The target is a flavodoxin from an unclassified member of Candidatus Gastranaerophilales, possibly one domain of it: MSDKKILIAYYSHSGNTKAAAEKIKSLTGGDLLELKPVNDYPQDYNTVVNQAKLEKQNDVRPELVNVGNTAEYDVVFIGTPVWWYTMASPVKTFLSANNFEGKIVAPFCTHGGGGASSTYTDIKNLAQGAEVKEGYTSYENSANIEEIGKWINSLNL

The starting design is a 67-residue minibinder: MKRRVLTKEELKKYGLGHIEYAEVLADLEDYLVVLFIKEPNPLIAVFDKKTGKEVKRFAAPEGLEFQ

This is the structural model for those sequences.
């Protein structure tokens, strides 16, 4: 039996990443942390598209309601939709606000058809000092518990 | 070169009813190659013109996006 403490931090806009995170919780018993910007993204699709692009281009790190605290955790799952070829900006805030030295990071992402793109490389670059494992990538809402279970087992946590 | 944007009727035909704008990159004999944005990634998809079914989808190169 594992005695490692597990955090599951994620940002979700349309619910796809949230659904994946909840399946990880059901399999690991980890603590969920939903990353919520203090100022929510707009409802209007075109506005979100443009805001996300500008945030990526300018390395914006939006303020979160709760940046969490990784200090007591051994394993941190980090979940994000793929936005403009990388993680959504709220995830950058989480990564910059916490210490990952010596921790295991298990990234996961949801995408609309383009795959993970640079997401896992960019997470690794911001999770300084962590052992970053292979990520779990799923199309839209297709994440399922059998695939996630196989992925988690492969991580040898 | 003339820009072609899918009509609302065409968007529905190709299963893109929730997409606000889609641009035709190539209009081939049997296939339509379309650029669109889905939350908020630019994507390229190929549709069979007879059936309306998507046959392939991939990420658009960075910098290839609407005006």
């Amino acid at each position: 039996m594992s005695d490692k403490k597990i955090l599951i931090a994620y940002y979700s806009h349309s619910g796809n990443t949230k659904a994946a995170a909840e399946k990880i919780k059901s399999l690991t018993g980890g603590d969920l942390l939903e990353l919520k910007p203090v100022n929510d993204y707009p409802q209007d699709y075109n506005t979100v598209v443009n805001q996300a692009k500008l945030e990526k281009q300018n390395d914006v790190r939006p303020e979160l309601v709760n940046v969490g605290n990784t200090a007591e955790y051994d394993v941190v799952f980090i979940g994000t939709p793929v936005w403009w070829y990388t993680m959504a900006s709220p995830v950058k805030t989480f990564l910059s606000a916490n210490n990952f030295e010596g921790k295991i990071v298990a990234p996961f992402c949801t995408h609309g058809g383009g795959g993970a793109s640079s997401t896992y490389t960019d997470i690794k670059n911001l999770a300084q000092g962590a052992e970053v494992k292979e990520g779990y990538t799923s199309y839209e809402n297709s994440a399922n518990i059998e695939e996630i279970g196989k992925w988690i087992n492969s991580l040898n946590l | 070169m003339k820009r072609r944007v899918l009509t609302k009727e065409e968007l529905k035909k190709y299963g893109l009813g929730h997409i606000e704008y889609a641009e035709v990159l190539a209009d081939l004999e049997d296939y339509l190659v379309v650029l669109f944005i889905k939350e908020p990634n630019p994507l390229i998809a190929v549709f069979d013109k007879k059936t309306g079914k998507e046959v392939k989808r991939f990420a658009a190169p960075e910098g290839l996006e609407f005006q």

The site centres on two target loops, one bearing the aromatic W83, W84 and Y85, the other the glycines G112 to G114. Around them lie the helical residues Y45, N46, V49, K53 and K56, and the acidic loop residue E140. Every structure and outcome here is a computed prediction, and none comes from an assay.

Each variant builds on the running best, initially the starting design. Replacements are always in the binder, and the residues they contact are always the target's.

Binder loop residue E20 hydrogen-bonds to N46, and loop residue E39 bonds through its backbone to Y45. Is E20M+E39K a predicted upgrade? No, it is a steep downgrade, and no reliable complex emerges. Losing a polar partner for N46 or reversing the charge at 39 could each be responsible.

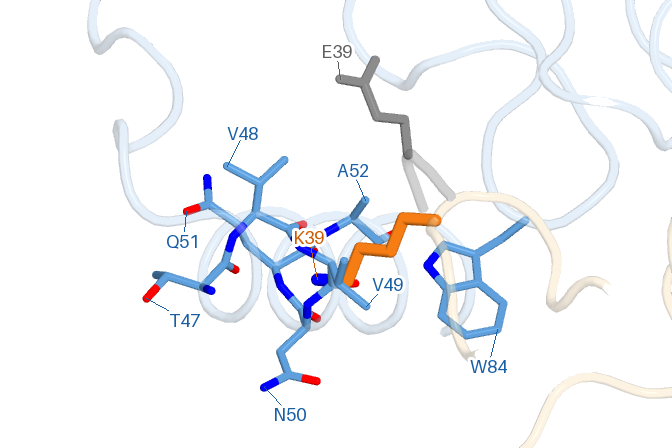
E39K laid onto the earlier pose near target V48, V49 and W84, with the old side chain gray, the new one orange and target residues blue. In every panel, a dashed line is a polar contact in that particular model; the text counts only contacts that most of the models share.

K38, on the binder's second strand, forms a salt bridge with E140 and a backbone hydrogen bond to Y45. Does K38R improve predicted binding? No, it is far worse, with no dependable pose. Arginine keeps the positive charge, so its larger, flatter tip may be the difficulty.

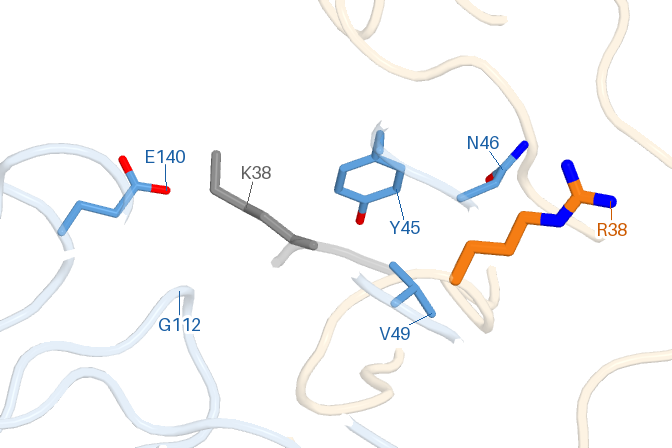
K38R laid onto the earlier pose, with target Y45, G112 and E140.

L43, on the third strand, rests against G113, while loop residue E62 pairs with K56 and lies against Y85. Does L43T+E62W lose predicted affinity? Yes, a great deal, and the binder cannot be placed with confidence. Threonine offers less hydrophobic surface and tryptophan cannot form a salt bridge, so either may contribute.

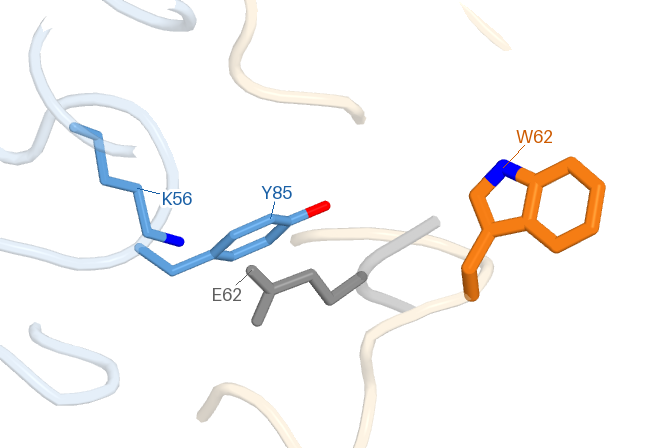
E62W laid onto the earlier pose, with target K56 and Y85.

K38 and E62 supply the salt bridges to E140 and K56. Is predicted binding gained or reduced with K38R+E62Q? It is sharply reduced, and the pose is uncertain. K38R does this much alone, so we learn little about neutralizing E62.

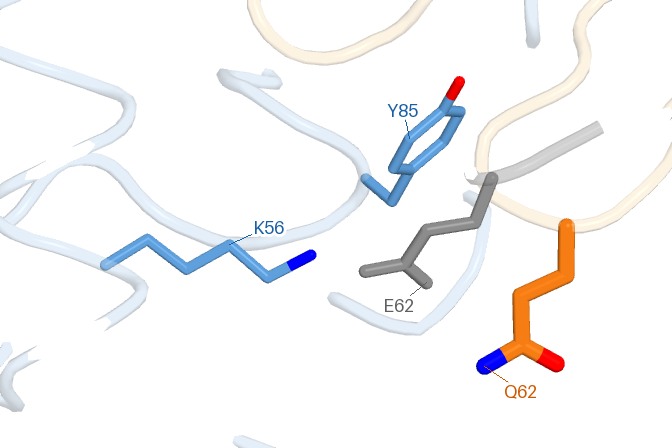
E62Q laid onto the earlier pose, with target K56 and Y85.

Return to E39 and its backbone bond to Y45. Does E39M weaken or strengthen the modelled grip? It weakens it greatly, leaving no trustworthy pose. Methionine has the same backbone groups, so the original contact does not explain the loss.

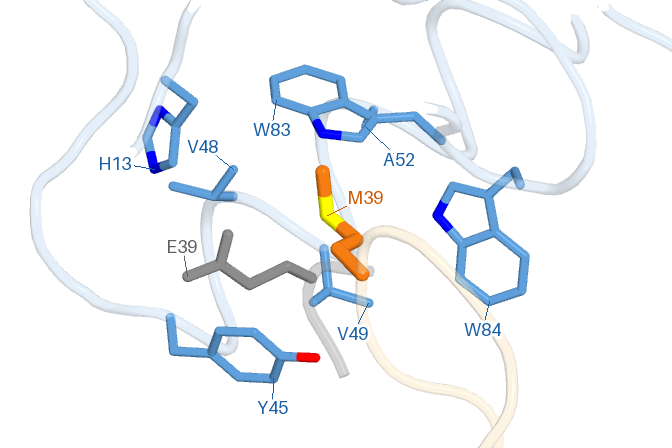
E39M with target Y45, V49, W83 and W84.

N41, on the third strand, hydrogen-bonds to the backbone of W84, and F58, on the fourth, only grazes G113. Is N41Q+F58M a predicted upgrade? Yes, and it becomes the running best. Q41 bonds to the backbone of Y85 and packs against that residue, while M58 just brushes G113 and G114. Glutamine's extra reach is a plausible cause, though the two replacements are not tested separately.

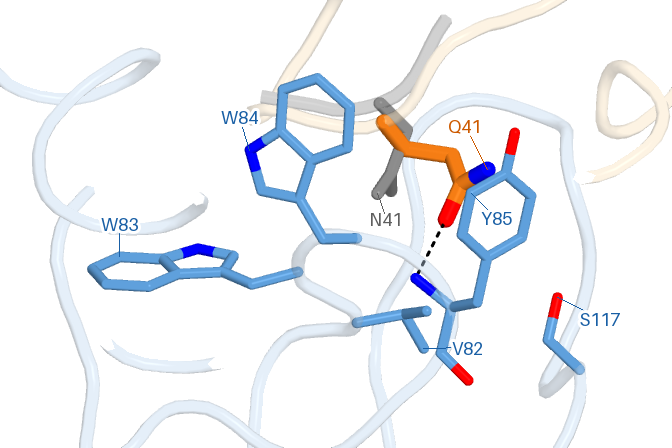
N41Q with target W83, W84 and Y85.

In this running best, K38 still pairs with E140 and L43 still meets G113. Does K38H+L43V make the binder bind better in the model? No, it binds far worse. H38 packs against G112 and hydrogen-bonds to E140, and V43 keeps the G113 contact. A salt bridge is gone and a side chain is shorter, but the contacts do not explain so large a drop.

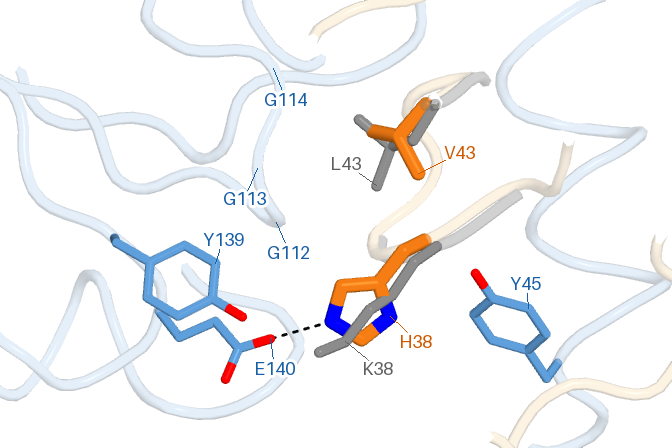
K38H+L43V with target G112, G113 and E140.

E39 now makes only glancing contacts, including S14, N16, Y45 and G112. Does E39Q lose predicted affinity? Yes, heavily, and no convincing pose remains. Glutamine is nearly glutamate's shape without its charge, and such light contacts give no clear reason for the result.

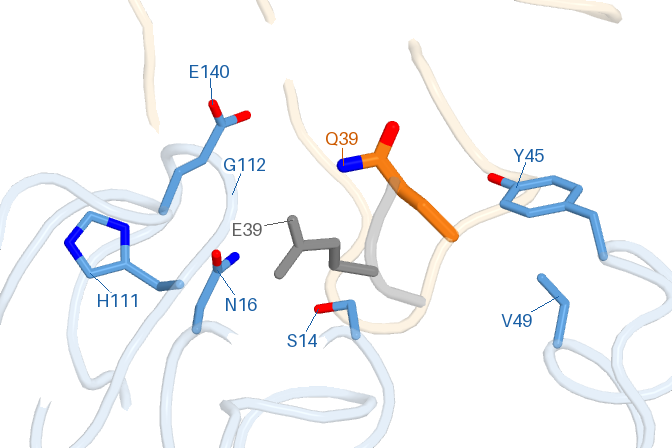
E39Q laid onto the earlier pose, with target S14, N16, Y45 and G112.

Q41 bonds to and packs against Y85, and its strand neighbour P42 lies against W84 and Y85. Is computed binding gained or reduced with Q41F+P42S? It is greatly reduced, with no reliable placement. Phenylalanine's side chain cannot hydrogen-bond, and serine lacks proline's rigid, nonpolar ring, so both are suspects.

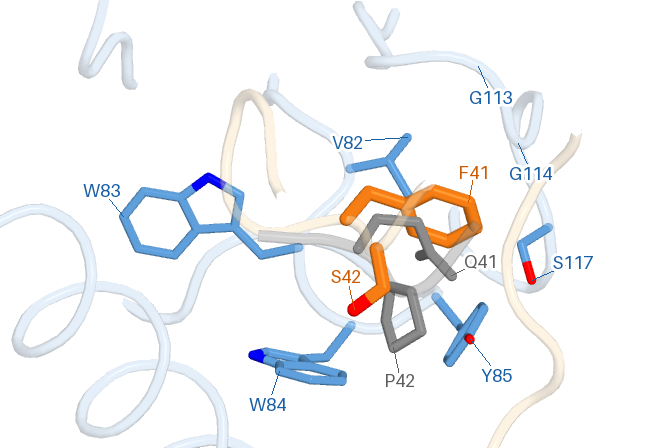
Q41F+P42S with target W83, W84 and Y85.

Consider again K38 beside E140 and L43 against G113. Does K38E+L43N weaken or strengthen the predicted grip? It weakens it severely, and the complex is uncertain. Glutamate could repel E140, while asparagine puts a polar group where leucine was packing.

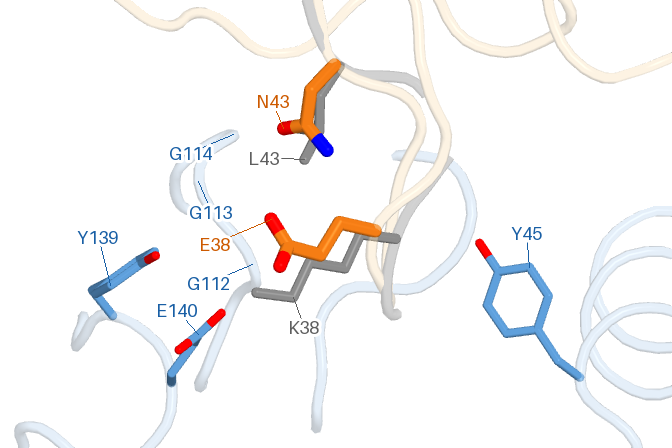
K38E+L43N laid onto the earlier pose, with target G112, G113 and E140.

K38 holds its salt bridge to E140, and P42 sits against W84 and Y85. Is K38H+P42W an upgrade in the prediction? No, it is a large downgrade without a dependable pose. Tryptophan may crowd the two aromatic residues, although its effect cannot be separated from histidine's.

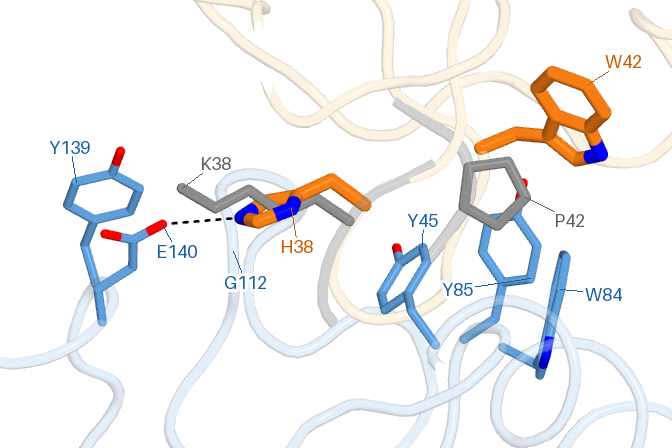
K38H+P42W with target W84, Y85 and E140.

Loop residue P40 packs against V49, W83 and W84 and shares a backbone-to-backbone hydrogen bond with W84, while K38 pairs with E140. Does K38H+P40V raise predicted binding? Yes, by a wide margin, and both replacements enter the running best. H38 packs against G112 and hydrogen-bonds to E140. V40 keeps the W84 bond and the packing on V49 and W83, and adds a backbone bond to Y45, as binder I37 loses its own. Binder Q41 shifts from Y85 to the glycine loop's backbone, and E39 packs against G112.

Unlike proline, valine has a backbone NH to donate, which may suit this spot. K38H fares badly with its other partners, pointing toward P40V, but neither is tested alone.

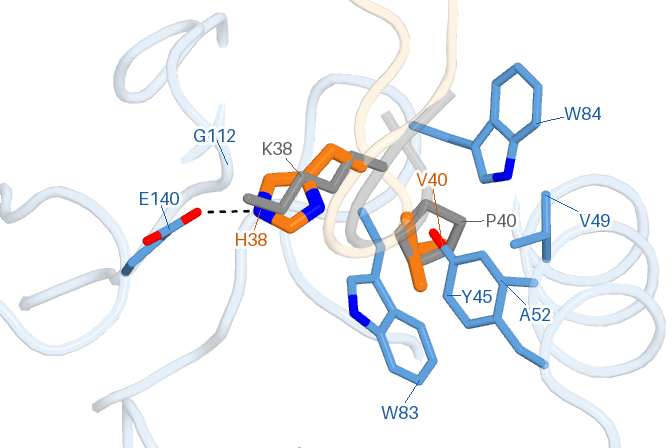
K38H+P40V with target Y45, V49, W83, W84, G112 and E140.

V40 now bonds to Y45 and W84 and packs against V49 and W83, while A59, on the fourth strand, rests on G114. Does V40Y+A59E lose modelled affinity? Yes, affinity is lost. Y40 hydrogen-bonds to H13 and spreads onto Y45 and V48, and E59 reaches Y85 and bonds to S117. However, the backbone bond from position 40 to Y45 disappears, as does binder L43's contact with G112. The larger side chains may touch more while seating the binder less well.

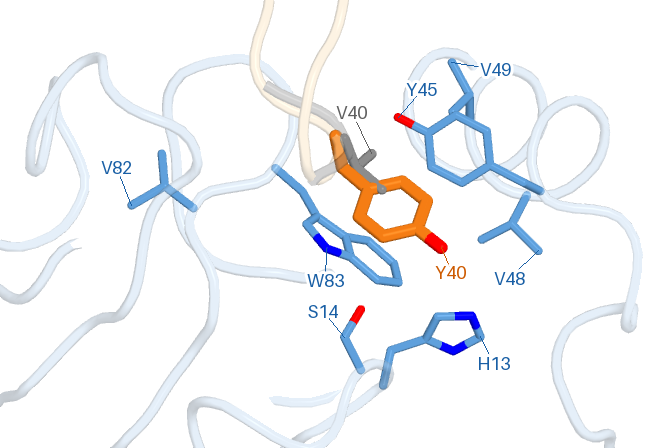
V40Y with target H13, Y45, V48, V49 and W83.

In the binder's loop after the fourth strand, A60 bonds through its backbone to Y85, and E62 contacts K56 and Y85. Is predicted binding gained or reduced with A60Q+E62R? It is much reduced. Q60 scarcely meets Y85, and R62 finds no stable partner. Repulsion between arginine and K56 is plausible, but the lost bond at 60 may matter too.

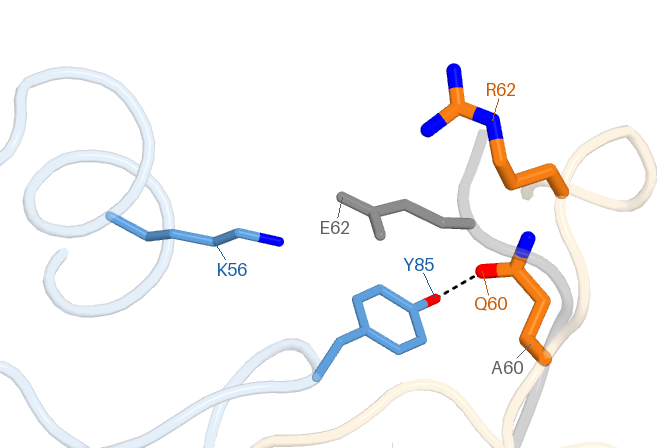
A60Q+E62R with target K56 and Y85.

Q41 currently hydrogen-bonds to the backbone of G112 through G115 and packs against G114. Does Q41G weaken or strengthen the computed grip? It weakens it. G41 only skims W84, and those bonds are gone. A glycine-rich loop leaves its backbone accessible, and a long polar side chain probably helps the binder reach it.

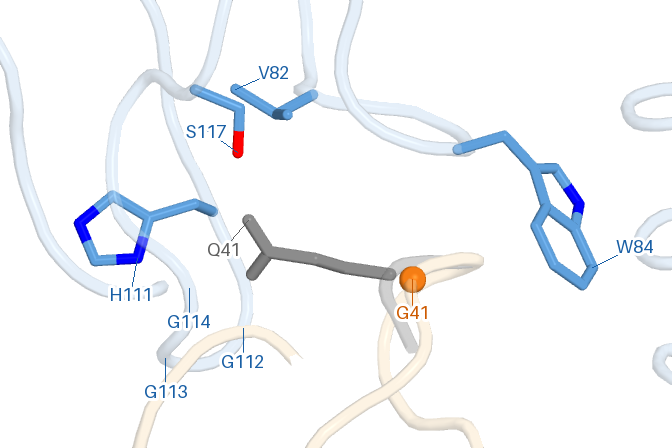
Q41G with target W84, G112, G113 and G114.

P42 lies against W84 and Y85, and L43 covers G112 and G113. Is P42A+L43I a predicted upgrade? No, it is a downgrade. A42 hardly reaches the aromatic pair, I43 retains only G113, and binder Q41 loses its bonds to G112, G113 and G114. Even these modest changes of shape seem to loosen the fit, though their shares are unknown.

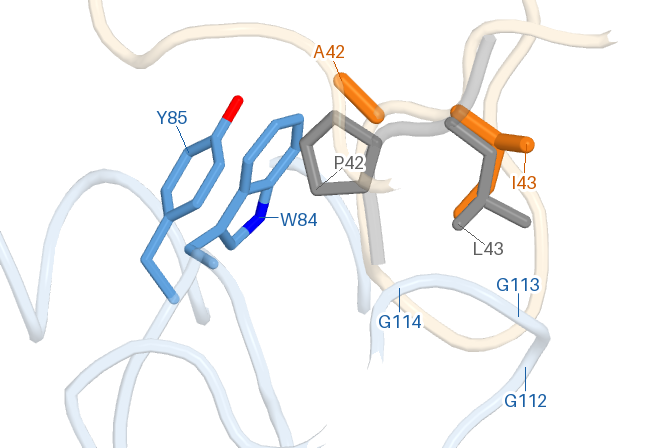
P42A+L43I with target W84, Y85, G112 and G113.

H38 packs against G112 and hydrogen-bonds to E140. Does H38F improve predicted binding? Yes, binding goes up, and this becomes the running best. F38 packs against both G112 and E140, while binder Q41 leaves the glycine loop to bond with the backbone of W84 and Y85 and pack against Y85. A flat, nonpolar ring apparently suits this surface, and a polar bond to E140 proves dispensable here.

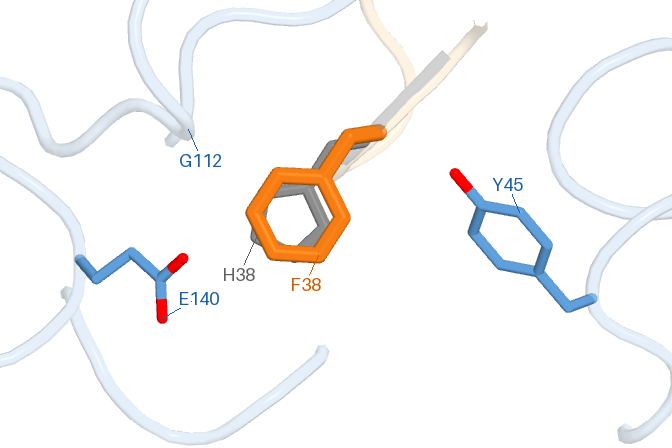
H38F with target Y45, G112 and E140.

E39 now bonds through its backbone to Y45, packs against G112 and sits near the like charge of E140. Does E39A lose predicted affinity? No, affinity is about the same, and the running best keeps E39. A39 preserves the Y45 bond, and relief from repulsion may offset the lost packing. Methionine and glutamine fare much worse here, but they are larger and are tried in earlier designs.

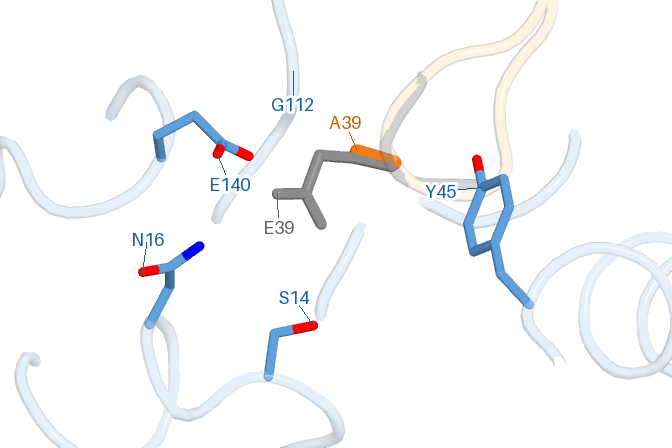
E39A with target Y45, G112 and E140.

A60 contributes its backbone hydrogen bond to Y85. Is modelled binding gained or reduced with A60E? It is reduced, and by a lot. E60 keeps that bond and adds another to Y85, so the contacts do not explain the loss. One possibility, consistent with the variant containing A60Q, is that a long polar side chain is costly here.

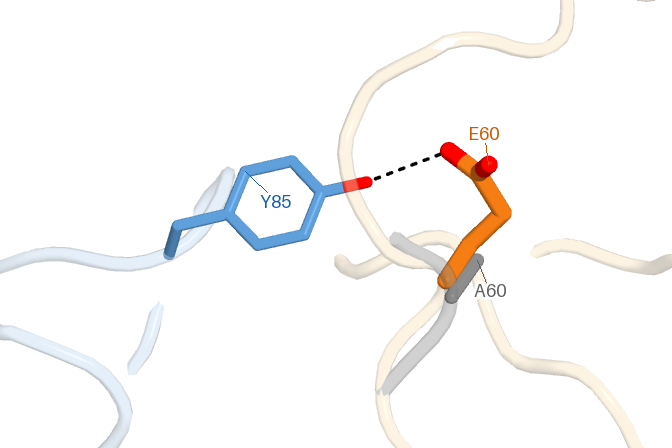
A60E with target Y85.

The best design overall carries K38F+P40V+N41Q+F58M, with position 38 reached by way of histidine. It has a confidently modelled interface and is predicted to bind far better than the start: MKRRVLTKEELKKYGLGHIEYAEVLADLEDYLVVLFIFEVQPLIAVFDKKTGKEVKRMAAPEGLEFQ

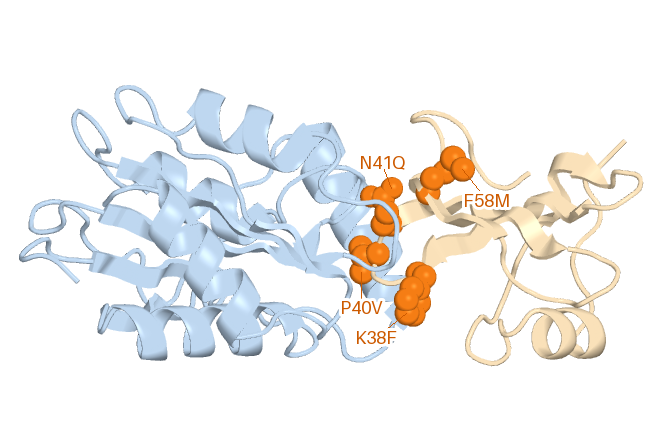
The whole final complex, with the target pale blue, the binder pale orange and the side chains that differ from the start as orange spheres.

For this target, the predictions favor an interface carried by binder positions 37 to 42. I37 packs against V49 and W84, and position 38 does best with an aromatic ring against G112 and E140. Position 39 supplies a backbone bond to Y45, with glutamate or alanine serving in the final setting. Position 40 suits a compact hydrophobic residue whose backbone can bond to both Y45 and W84. Position 41 wants a polar side chain that reaches the target's backbone, and proline at 42 fits against W84 and Y85.

Around this core, the favored design keeps L43, R57 and A59 by the glycine loop, a small A60 beside Y85, and the acidic E20, E62 and E65 facing target N46, K56 and K53. Support for these is weaker, since apart from A60 they are changed only in pairs or not at all.

The predictions argue against arginine at 38, methionine or glutamine at 39, glycine at 41 and glutamate at 60. Paired replacements also suggest caution with bulk at 40 or 42 and with removing the negative charge at 62. Added contacts alone are a poor guide, and the favored design combines snug packing with hydrogen bonds that use the backbone.